Biochemist: A glutamate sits on a strand of our target, a HIT domain-containing protein from Hahella, between a phenylalanine and an aspartate. A nanobody faces that patch. Both chains are numbered sequentially, without antibody numbering.

The target: MPDCLFCLIAKDHEPSSCVFEDADCKVFLDIYPVSKGHMLIIPKNHYVTYDELSDRLRESLSKVTHLMCKAVMASDLAPLGYNIQVNNGTAANQHVPHLHIHVIPRYRGDVIKVMTHFLLQAPGIFIGKRSHKSLSPVVDIIRSAISDLENQPTISTG

The starting nanobody: QVQLVESGGGLVQAGGSLRLACIASGRTDSILAMAWFRQAPGKEREFVAAIKLSNGKTYYGESVKGRFTISRDNAKNTVYLQMNRLKPEDTAVYFCAAMVQRVGPYTRPEQYSFWGQGTQVTVSS

In silico complex, binder last:
């Protein structure tokens, strides 16, 4: 879709704070983060909802989501946990009609801030748009954790 | 898998030019970026240039900036390195590399999963 923001990000026609990319998927930081390290995982091809995914792409996205969750938990961000959230359809607060999986790291004392974001669905109500520069240290932290995990040969099945 | 074959190396006088080519085959739809690295005897592998295939953005090592140009022909799955104003210090084996997964900077050899055999470039004074 030529006017889809996430298609433009996938094709590098729109800038993003990218932490991971392969042939099928791109992972970047949300510019209106609910929490530090809030990631969006997208298919590069245009799919609107999770139920539209082919089996192959669903498996690819699942592997990338799993890797991002392992990375953020192993990172110097030191979250206490995370949420995985997928909004499918406008009734479920999908504001960009391109499938995106949220990984939202959780920290001590964040309940009110996180709850407000989920209930109000008002990006930036507590945190304004984050610049590329302000996100760069978080990108570096997550990338370092991903690289460390991929250099550990015990992660393969076998 | 991805296979890379370099060509265009050889002997050239200082101040001269060479054009290297790298042809990719196999799972070329998985390639995010292609790059050139070089290695002189007794030295570590040095980043030369990279090009992102989705948008054509280019990256250059400091020692070659302004003298070398990386370009692509996506229809032929080929990347070129035009090397102008060559110096004896450019003498090295030049390797083509392909990135299928990006986690870090384009300048780091660890980011590249597939490598060619290399082509020798020798610049005589």
């Amino acid at each position: 879709m030529p006017d889809c923001l996430f298609c433009l990000i996938a094709k590098d026609h729109e800038p993003s704070s990218c932490v991971f990319e392969d042939a099928d998927c791109k992972v970047f930081l949300d510019i209106y983060p609910v929490s530090k390290g809030h990631m969006l995982i997208i298919p590069k091809n245009h799919y609107v909802t999770y139920d539209e995914l082919s089996d192959r792409l669903r498996e690819s996205l699942s592997k990338v989501t799993h890797l991002m969750c392992k990375a953020v938990m192993a990172s110097d961000l030191a979250p206490l946990g995370y949420n995985i959230q997928v909004n499918n359809g406008t009734a479920a607060n999908q504001h960009v009609p391109h499938l995106h999986i949220h990984v939202i790291p959780r920290y001590r004392g964040d309940v009110i801030k996180v709850m407000t974001h989920f209930l109000l669905q008002a990006p930036g109500i507590f945190i304004g748009k984050r610049s590329h520069k302000s996100l760069s240290p978080v990108v570096d932290i997550i990338r370092s954790a991903i690289s460390d995990l991929e250099n550990q040969p015990t992660i393969s099945t076998g | 898998q991805v296979q890379l074959v370099e060509s265009g190396g050889g002997l050239v006088q200082a101040g001269g030019s060479l054009r290297l080519a790298c042809i990719a085959s196999g799972r070329t739809d998985s390639i995010l970026a292609m790059a050139w690295f070089r290695q002189a005897p007794g030295k570590e592998r040095e980043f030369v240039a990279a090009i992102k295939l989705s948008n054509g953005k280019t990256y250059y090592g400091e020692s070659v900036k302004g003298r070398f140009t990386i370009s692509r022909d996506n229809a032929k799955n080929t990347v070129y390195l035009q090397m102008n104003r060559l110096k004896p210090e450019d003498t090295a084996v030049y390797f083509c590399a392909a990135m299928v997964q990006r986690v870090g900077p384009y300048t780091r050899p660890e980011q590249y999963s597939f490598w060619g055999q290399g082509t020798q470039v020798t610049v005589s004074s």

What lies around that glutamate, Glu21?

Structural biologist: The target's Phe20 shares its strand, Asp12, Asp22 and Lys44 lie in loops, and Arg143, Ile146 and Glu150 are helical. Every structure and outcome here comes from computation rather than experiment.

Biochemist: The first trial is Leu32→Arg in CDR1, where leucine rests against the target's Glu21 and Asp22.

Structural biologist: It ranks far worse, with no reliable placement of the nanobody. Despite the acidic neighbours, this spot probably suits compact nonpolar packing better than a long, charged chain.

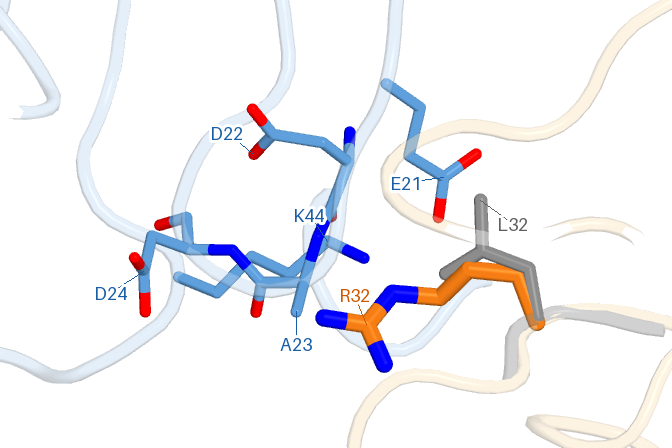
Leu32→Arg overlaid on the earlier pose near Glu21 and Asp22, with the old side chain gray, the new one orange and target residues blue. Dashes in these pictures mark polar contacts in a single prediction; the description keeps to bonds found in a majority of the models.

Biochemist: What about Val103→Gln in CDR3? Valine packs against the target's Phe20, Arg143 and Ile146, and its backbone hydrogen-bonds to Arg143.

Structural biologist: That scores below the start, and the pose becomes uncertain. A polar amide is probably a poor partner for this largely greasy patch.

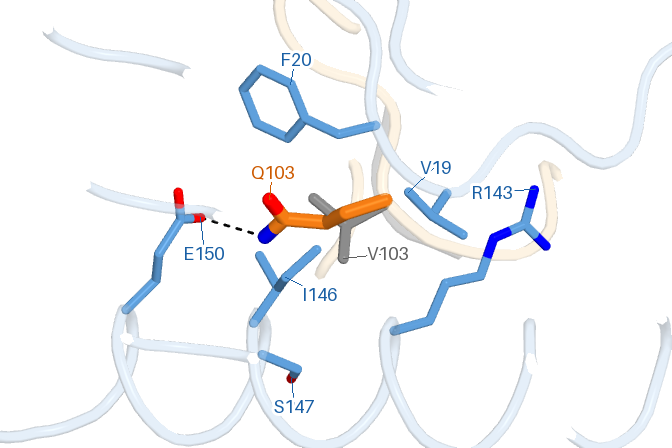
Val103→Gln near the target's Phe20, Arg143 and Ile146.

Biochemist: In CDR2, Asn55 only grazes the target's Asp12. How does Asn55→His fare?

Structural biologist: About the same. Histidine leans on the target's Lys11, while the nanobody's Lys52 comes near the like-charged Lys44 of the target, so gain and cost may cancel. Asparagine stays.

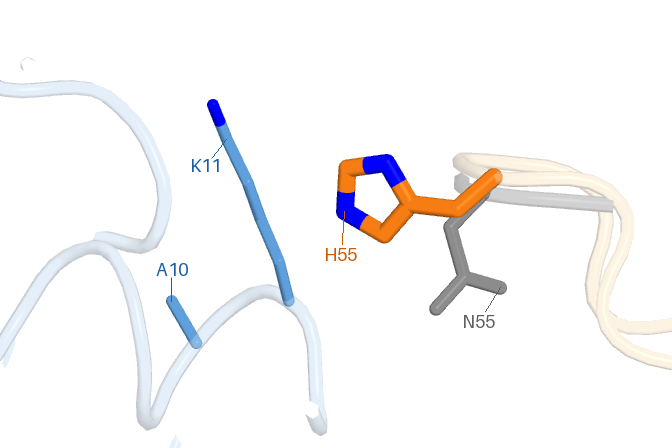
Asn55→His near the target's Ala10 and Lys11, with the old binder overlaid on the new pose.

Biochemist: And Arg102→Tyr in CDR3? Arginine pairs backbone to backbone with the target's Glu21 and salt-bridges it, but lies near the positive Arg143.

Structural biologist: The ranking hardly moves, so arginine remains. Tyrosine keeps the backbone bond, packs on the target's Cys18 and Arg143, and hydrogen-bonds to the latter. Those contacts, with the repulsion gone, may offset the lost salt bridge.

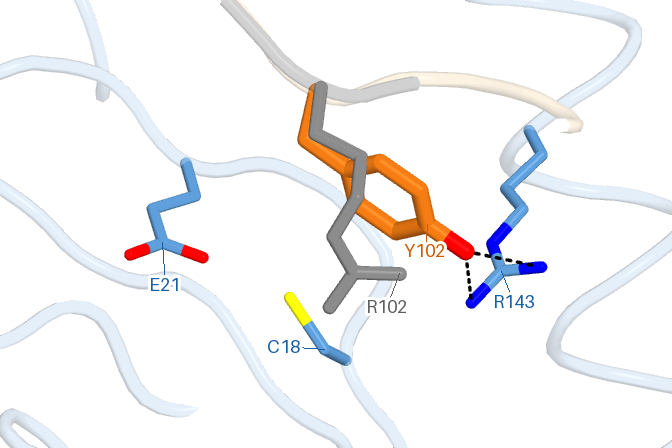
Arg102→Tyr among the target's Cys18, Glu21 and Arg143.

Biochemist: Take Asp29→Thr/Leu32→Ala in CDR1. Aspartate brushes the target's Ala23, and leucine covers Glu21 and Asp22.

Structural biologist: By the model, this is far less likely to bind, and no dependable pose emerges. Losing leucine's packing is a plausible cause, but the changes cannot be separated.

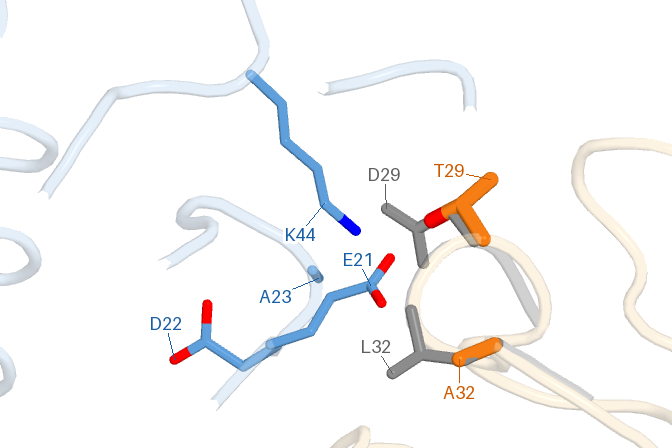
Asp29→Thr/Leu32→Ala overlaid on the earlier pose near the target's Glu21, Asp22 and Ala23.

Biochemist: What of Gln101→Tyr in CDR3? Glutamine lies against the target's Phe20 and hydrogen-bonds to Glu150.

Structural biologist: It ranks better and becomes the best design so far. Tyrosine packs against the target's Phe20, Asp22 and Glu150. Its broad ring probably covers more surface, outweighing the lost hydrogen bond.

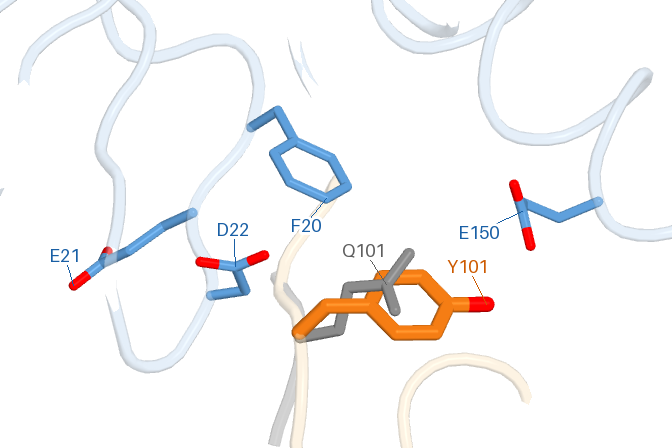
Gln101→Tyr beside the target's Phe20, Asp22 and Glu150.

Biochemist: On that design, consider Lys52→Tyr in CDR2. Lysine forms salt bridges with the target's Asp12 and Glu21.

Structural biologist: The modelled interaction gets weaker. Tyrosine finds no lasting contact, which suggests that these carboxylates want a positive partner.

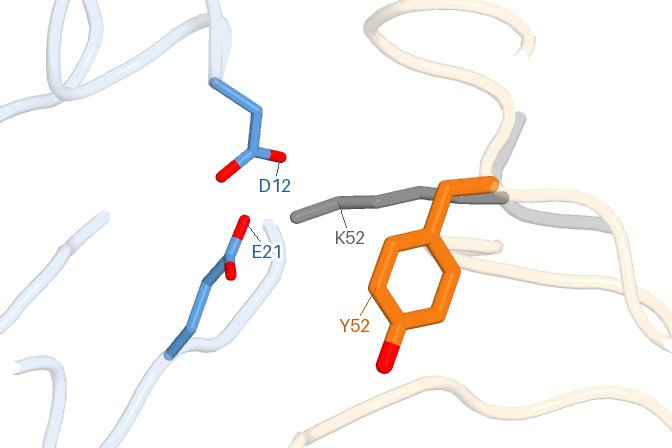
Lys52→Tyr near the target's Asp12 and Glu21.

Biochemist: And Lys52→Tyr/Arg102→Glu? Both original residues salt-bridge the target's Glu21, with lysine also reaching Asp12 and arginine adding its backbone bond.

Structural biologist: The pair scores far below the best design so far and has no trustworthy pose. The drop exceeds that of Lys52→Tyr alone, probably because Glu21 loses its remaining positive partner and faces an acid instead.

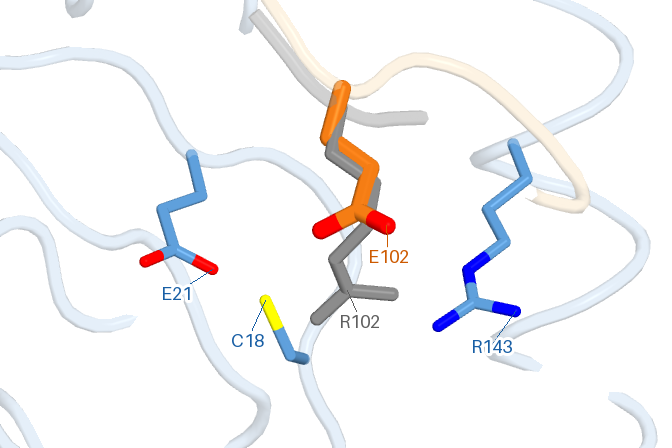
Arg102→Glu overlaid on the earlier pose near the target's Cys18, Glu21 and Arg143.

Biochemist: Gly104 in CDR3 makes only glancing contact with the target's Arg143. What does Gly104→Trp do?

Structural biologist: It is expected to reduce affinity greatly, and the model cannot settle on a pose. There may be no room for the ring, or the loop may need glycine's backbone freedom.

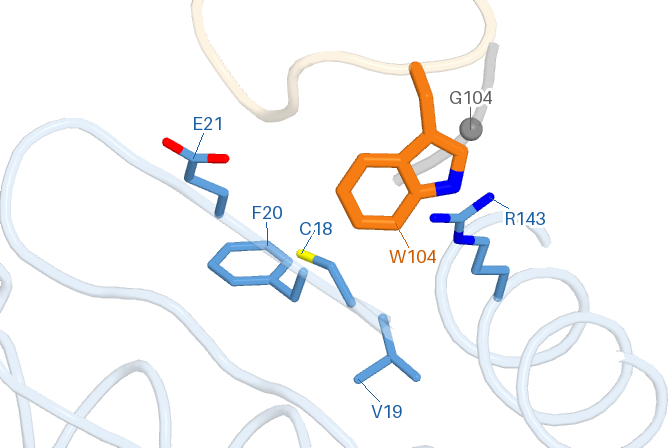
Gly104→Trp near the target's Phe20, Glu21 and Arg143.

Biochemist: How about Asp29→Asn/Leu32→Phe? Again, aspartate skims the target's Ala23 and leucine lies on Glu21 and Asp22.

Structural biologist: That ranks worse. Both replacements keep those contacts, and the nanobody's Asn55 and Tyr101 even gain hydrogen bonds to the target's Asp12 and Glu150, respectively. The contacts don't explain the decline, and neither change can be singled out.

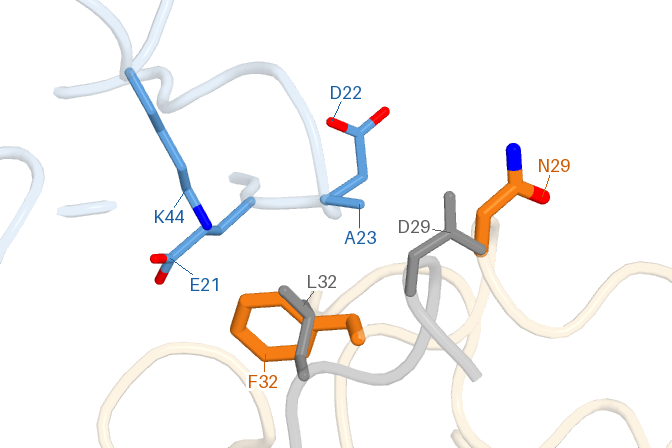
Asp29→Asn/Leu32→Phe near the target's Glu21, Asp22 and Ala23.

Biochemist: Next is Ser54→Asp in CDR2. Serine hydrogen-bonds to the target's Asp12 in the starting design, but has no stable contact in the best design so far.

Structural biologist: The modelled interaction gets stronger, and the change is carried forward. Aspartate salt-bridges the target's Lys44, and the nanobody's Asn55 gains a hydrogen bond to Asp12. Together these apparently outweigh placing an acid near Glu21.

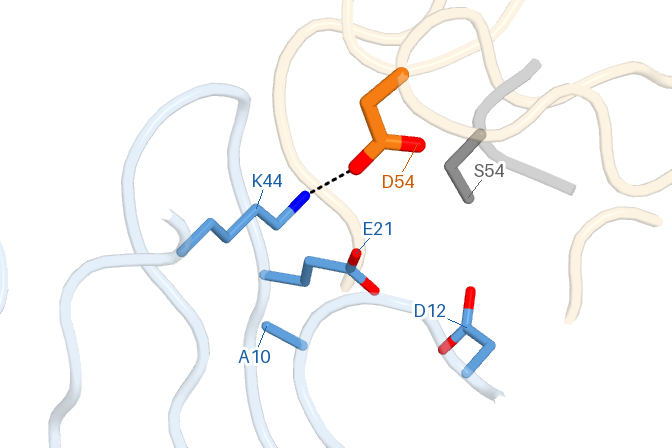
Ser54→Asp among the target's Asp12, Glu21 and Lys44.

Biochemist: What happens with Arg102→Ile? Arginine still has its backbone bond and salt bridge to the target's Glu21, close to Arg143.

Structural biologist: It ranks far worse, leaving the pose in doubt. Since tyrosine is tolerated, lost charge is unlikely to be the whole reason. Short, branched isoleucine may lack the reach and polar tip that arginine and tyrosine share.

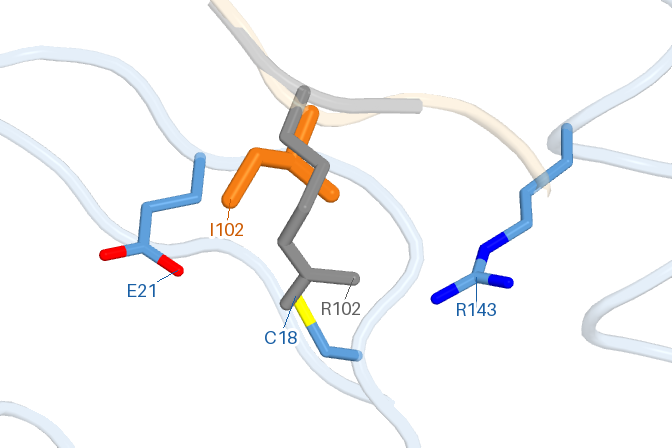
Arg102→Ile near the target's Cys18, Glu21 and Arg143.

Biochemist: And Gly104→Tyr, at the glycine that just reaches the target's Arg143?

Structural biologist: Binding is far less likely, by the model, with no credible pose. As with tryptophan, crowding or a distorted loop could be responsible.

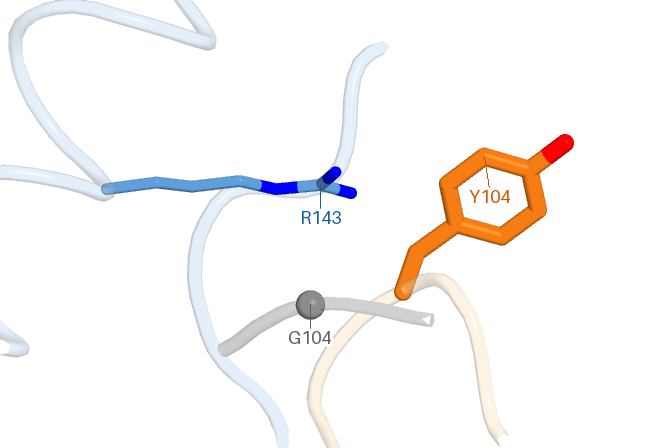
Gly104→Tyr overlaid on the earlier pose beside the target's Arg143.

Biochemist: In CDR1, Ser30 lightly touches the target's Ala23. How does Ser30→His compare?

Structural biologist: It comes out about level and is not kept. Histidine makes the same faint contact, so this position seems peripheral.

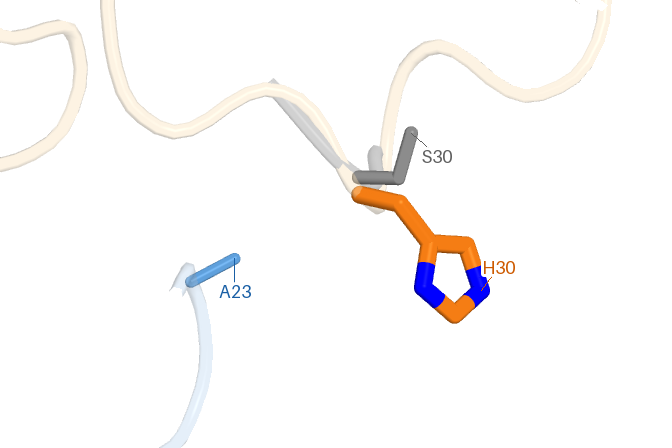
Ser30→His beside the target's Ala23.

Biochemist: Consider Leu32→Val/Gly104→Asp. Leucine packs against the target's Glu21 and Asp22, while glycine grazes Arg143.

Structural biologist: This scores far below the best design so far, without a convincing pose. Valine may be too short, or aspartate may disturb the CDR3 loop despite the nearby positive charge. Either or both could matter.

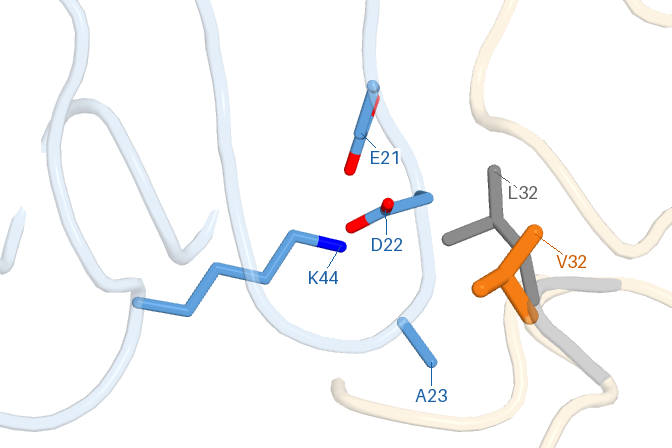
Leu32→Val overlaid on the earlier pose near the target's Glu21 and Asp22.

Biochemist: What about Val100→Leu/Thr107→Asp in CDR3? Valine skims the target's Asp22 and Ala23, and threonine has no persistent target contact.

Structural biologist: The pair is expected to enhance affinity, and both changes are kept. Leucine still only skims those residues and aspartate holds no contact, but the nanobody's Tyr101 gains a hydrogen bond to the target's Glu150. The loop may sit better, though that bond also appears in a lower-ranked variant, and neither change can take the credit alone.

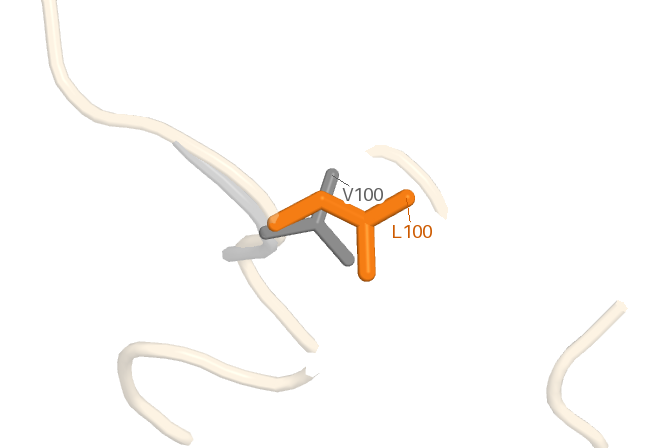
Val100→Leu, with no target residue close enough to be drawn.

Biochemist: And Gln111→Glu, where the CDR3 glutamine makes no regular contact with the target?

Structural biologist: The ranking is essentially unchanged, so glutamine stays. Glutamate finds no partner either, and its charge is probably too remote to matter.

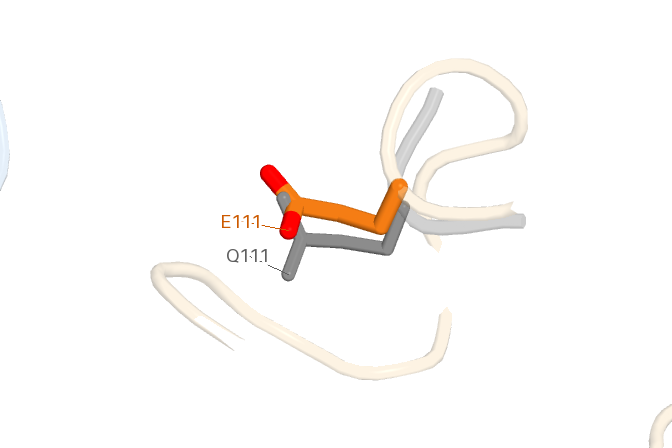
Gln111→Glu, with no target residue near enough to be shown.

Biochemist: How does Val103→Phe do? Valine now packs on the target's Arg143 and Ile146, with its backbone bonded to Arg143.

Structural biologist: It ranks worse. Phenylalanine lies against the target's Ile146, Ser147 and Glu150, giving up Arg143. The nanobody's Tyr101 loses its packing and hydrogen bond with Glu150, and its Arg102 approaches the target's positive Lys26. The larger ring seems to displace its neighbours.

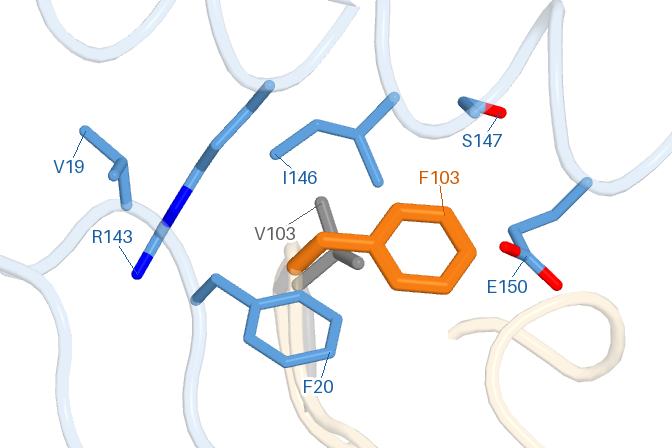
Val103→Phe near the target's Ile146, Ser147 and Glu150.

Biochemist: Which design is best overall?

Structural biologist: The one carrying Ser54→Asp/Val100→Leu/Gln101→Tyr/Thr107→Asp. It ranks far better than the start, and its interface is predicted with confidence.

Its sequence: QVQLVESGGGLVQAGGSLRLACIASGRTDSILAMAWFRQAPGKEREFVAAIKLDNGKTYYGESVKGRFTISRDNAKNTVYLQMNRLKPEDTAVYFCAAMLYRVGPYDRPEQYSFWGQGTQVTVSS

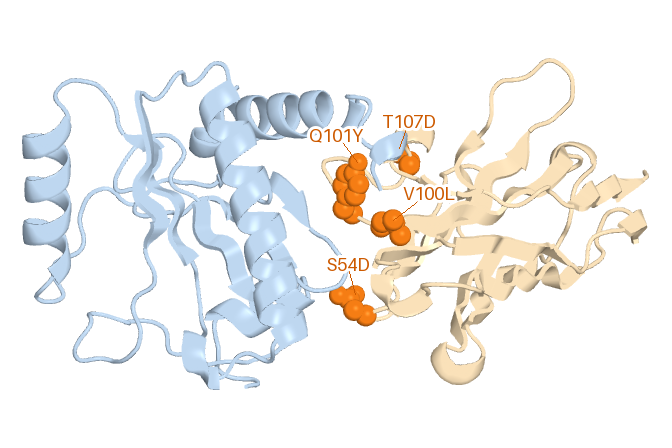
The whole final complex, with the target pale blue, the binder pale orange and side chains that differ from the start as orange spheres.

Biochemist: So what does this target want from a binder?

Structural biologist: The predictions favor a CDR3 that pairs its backbone with the target's Glu21 at binder position 102, using a long side chain with a polar tip, arginine or tyrosine. Beside it, they favor Tyr101 across the target's Phe20, Asp22 and Glu150, a small nonpolar Val103 against Arg143 and Ile146, and glycine at 104. Leu100 and Asp107 are supported only as a pair.

In CDR2 they favor matched charges, with Lys52 meeting the target's Asp12 and Glu21 and Asp54 meeting Lys44, while Asn55 hydrogen-bonds to Asp12 and the Lys11 backbone. In CDR1, they favor keeping Leu32 over the target's Glu21 and Asp22.

They argue against arginine at binder position 32, losing the positive charge at 52, isoleucine or an acid at 102, glutamine or a bulky ring at 103, and aromatic side chains at 104.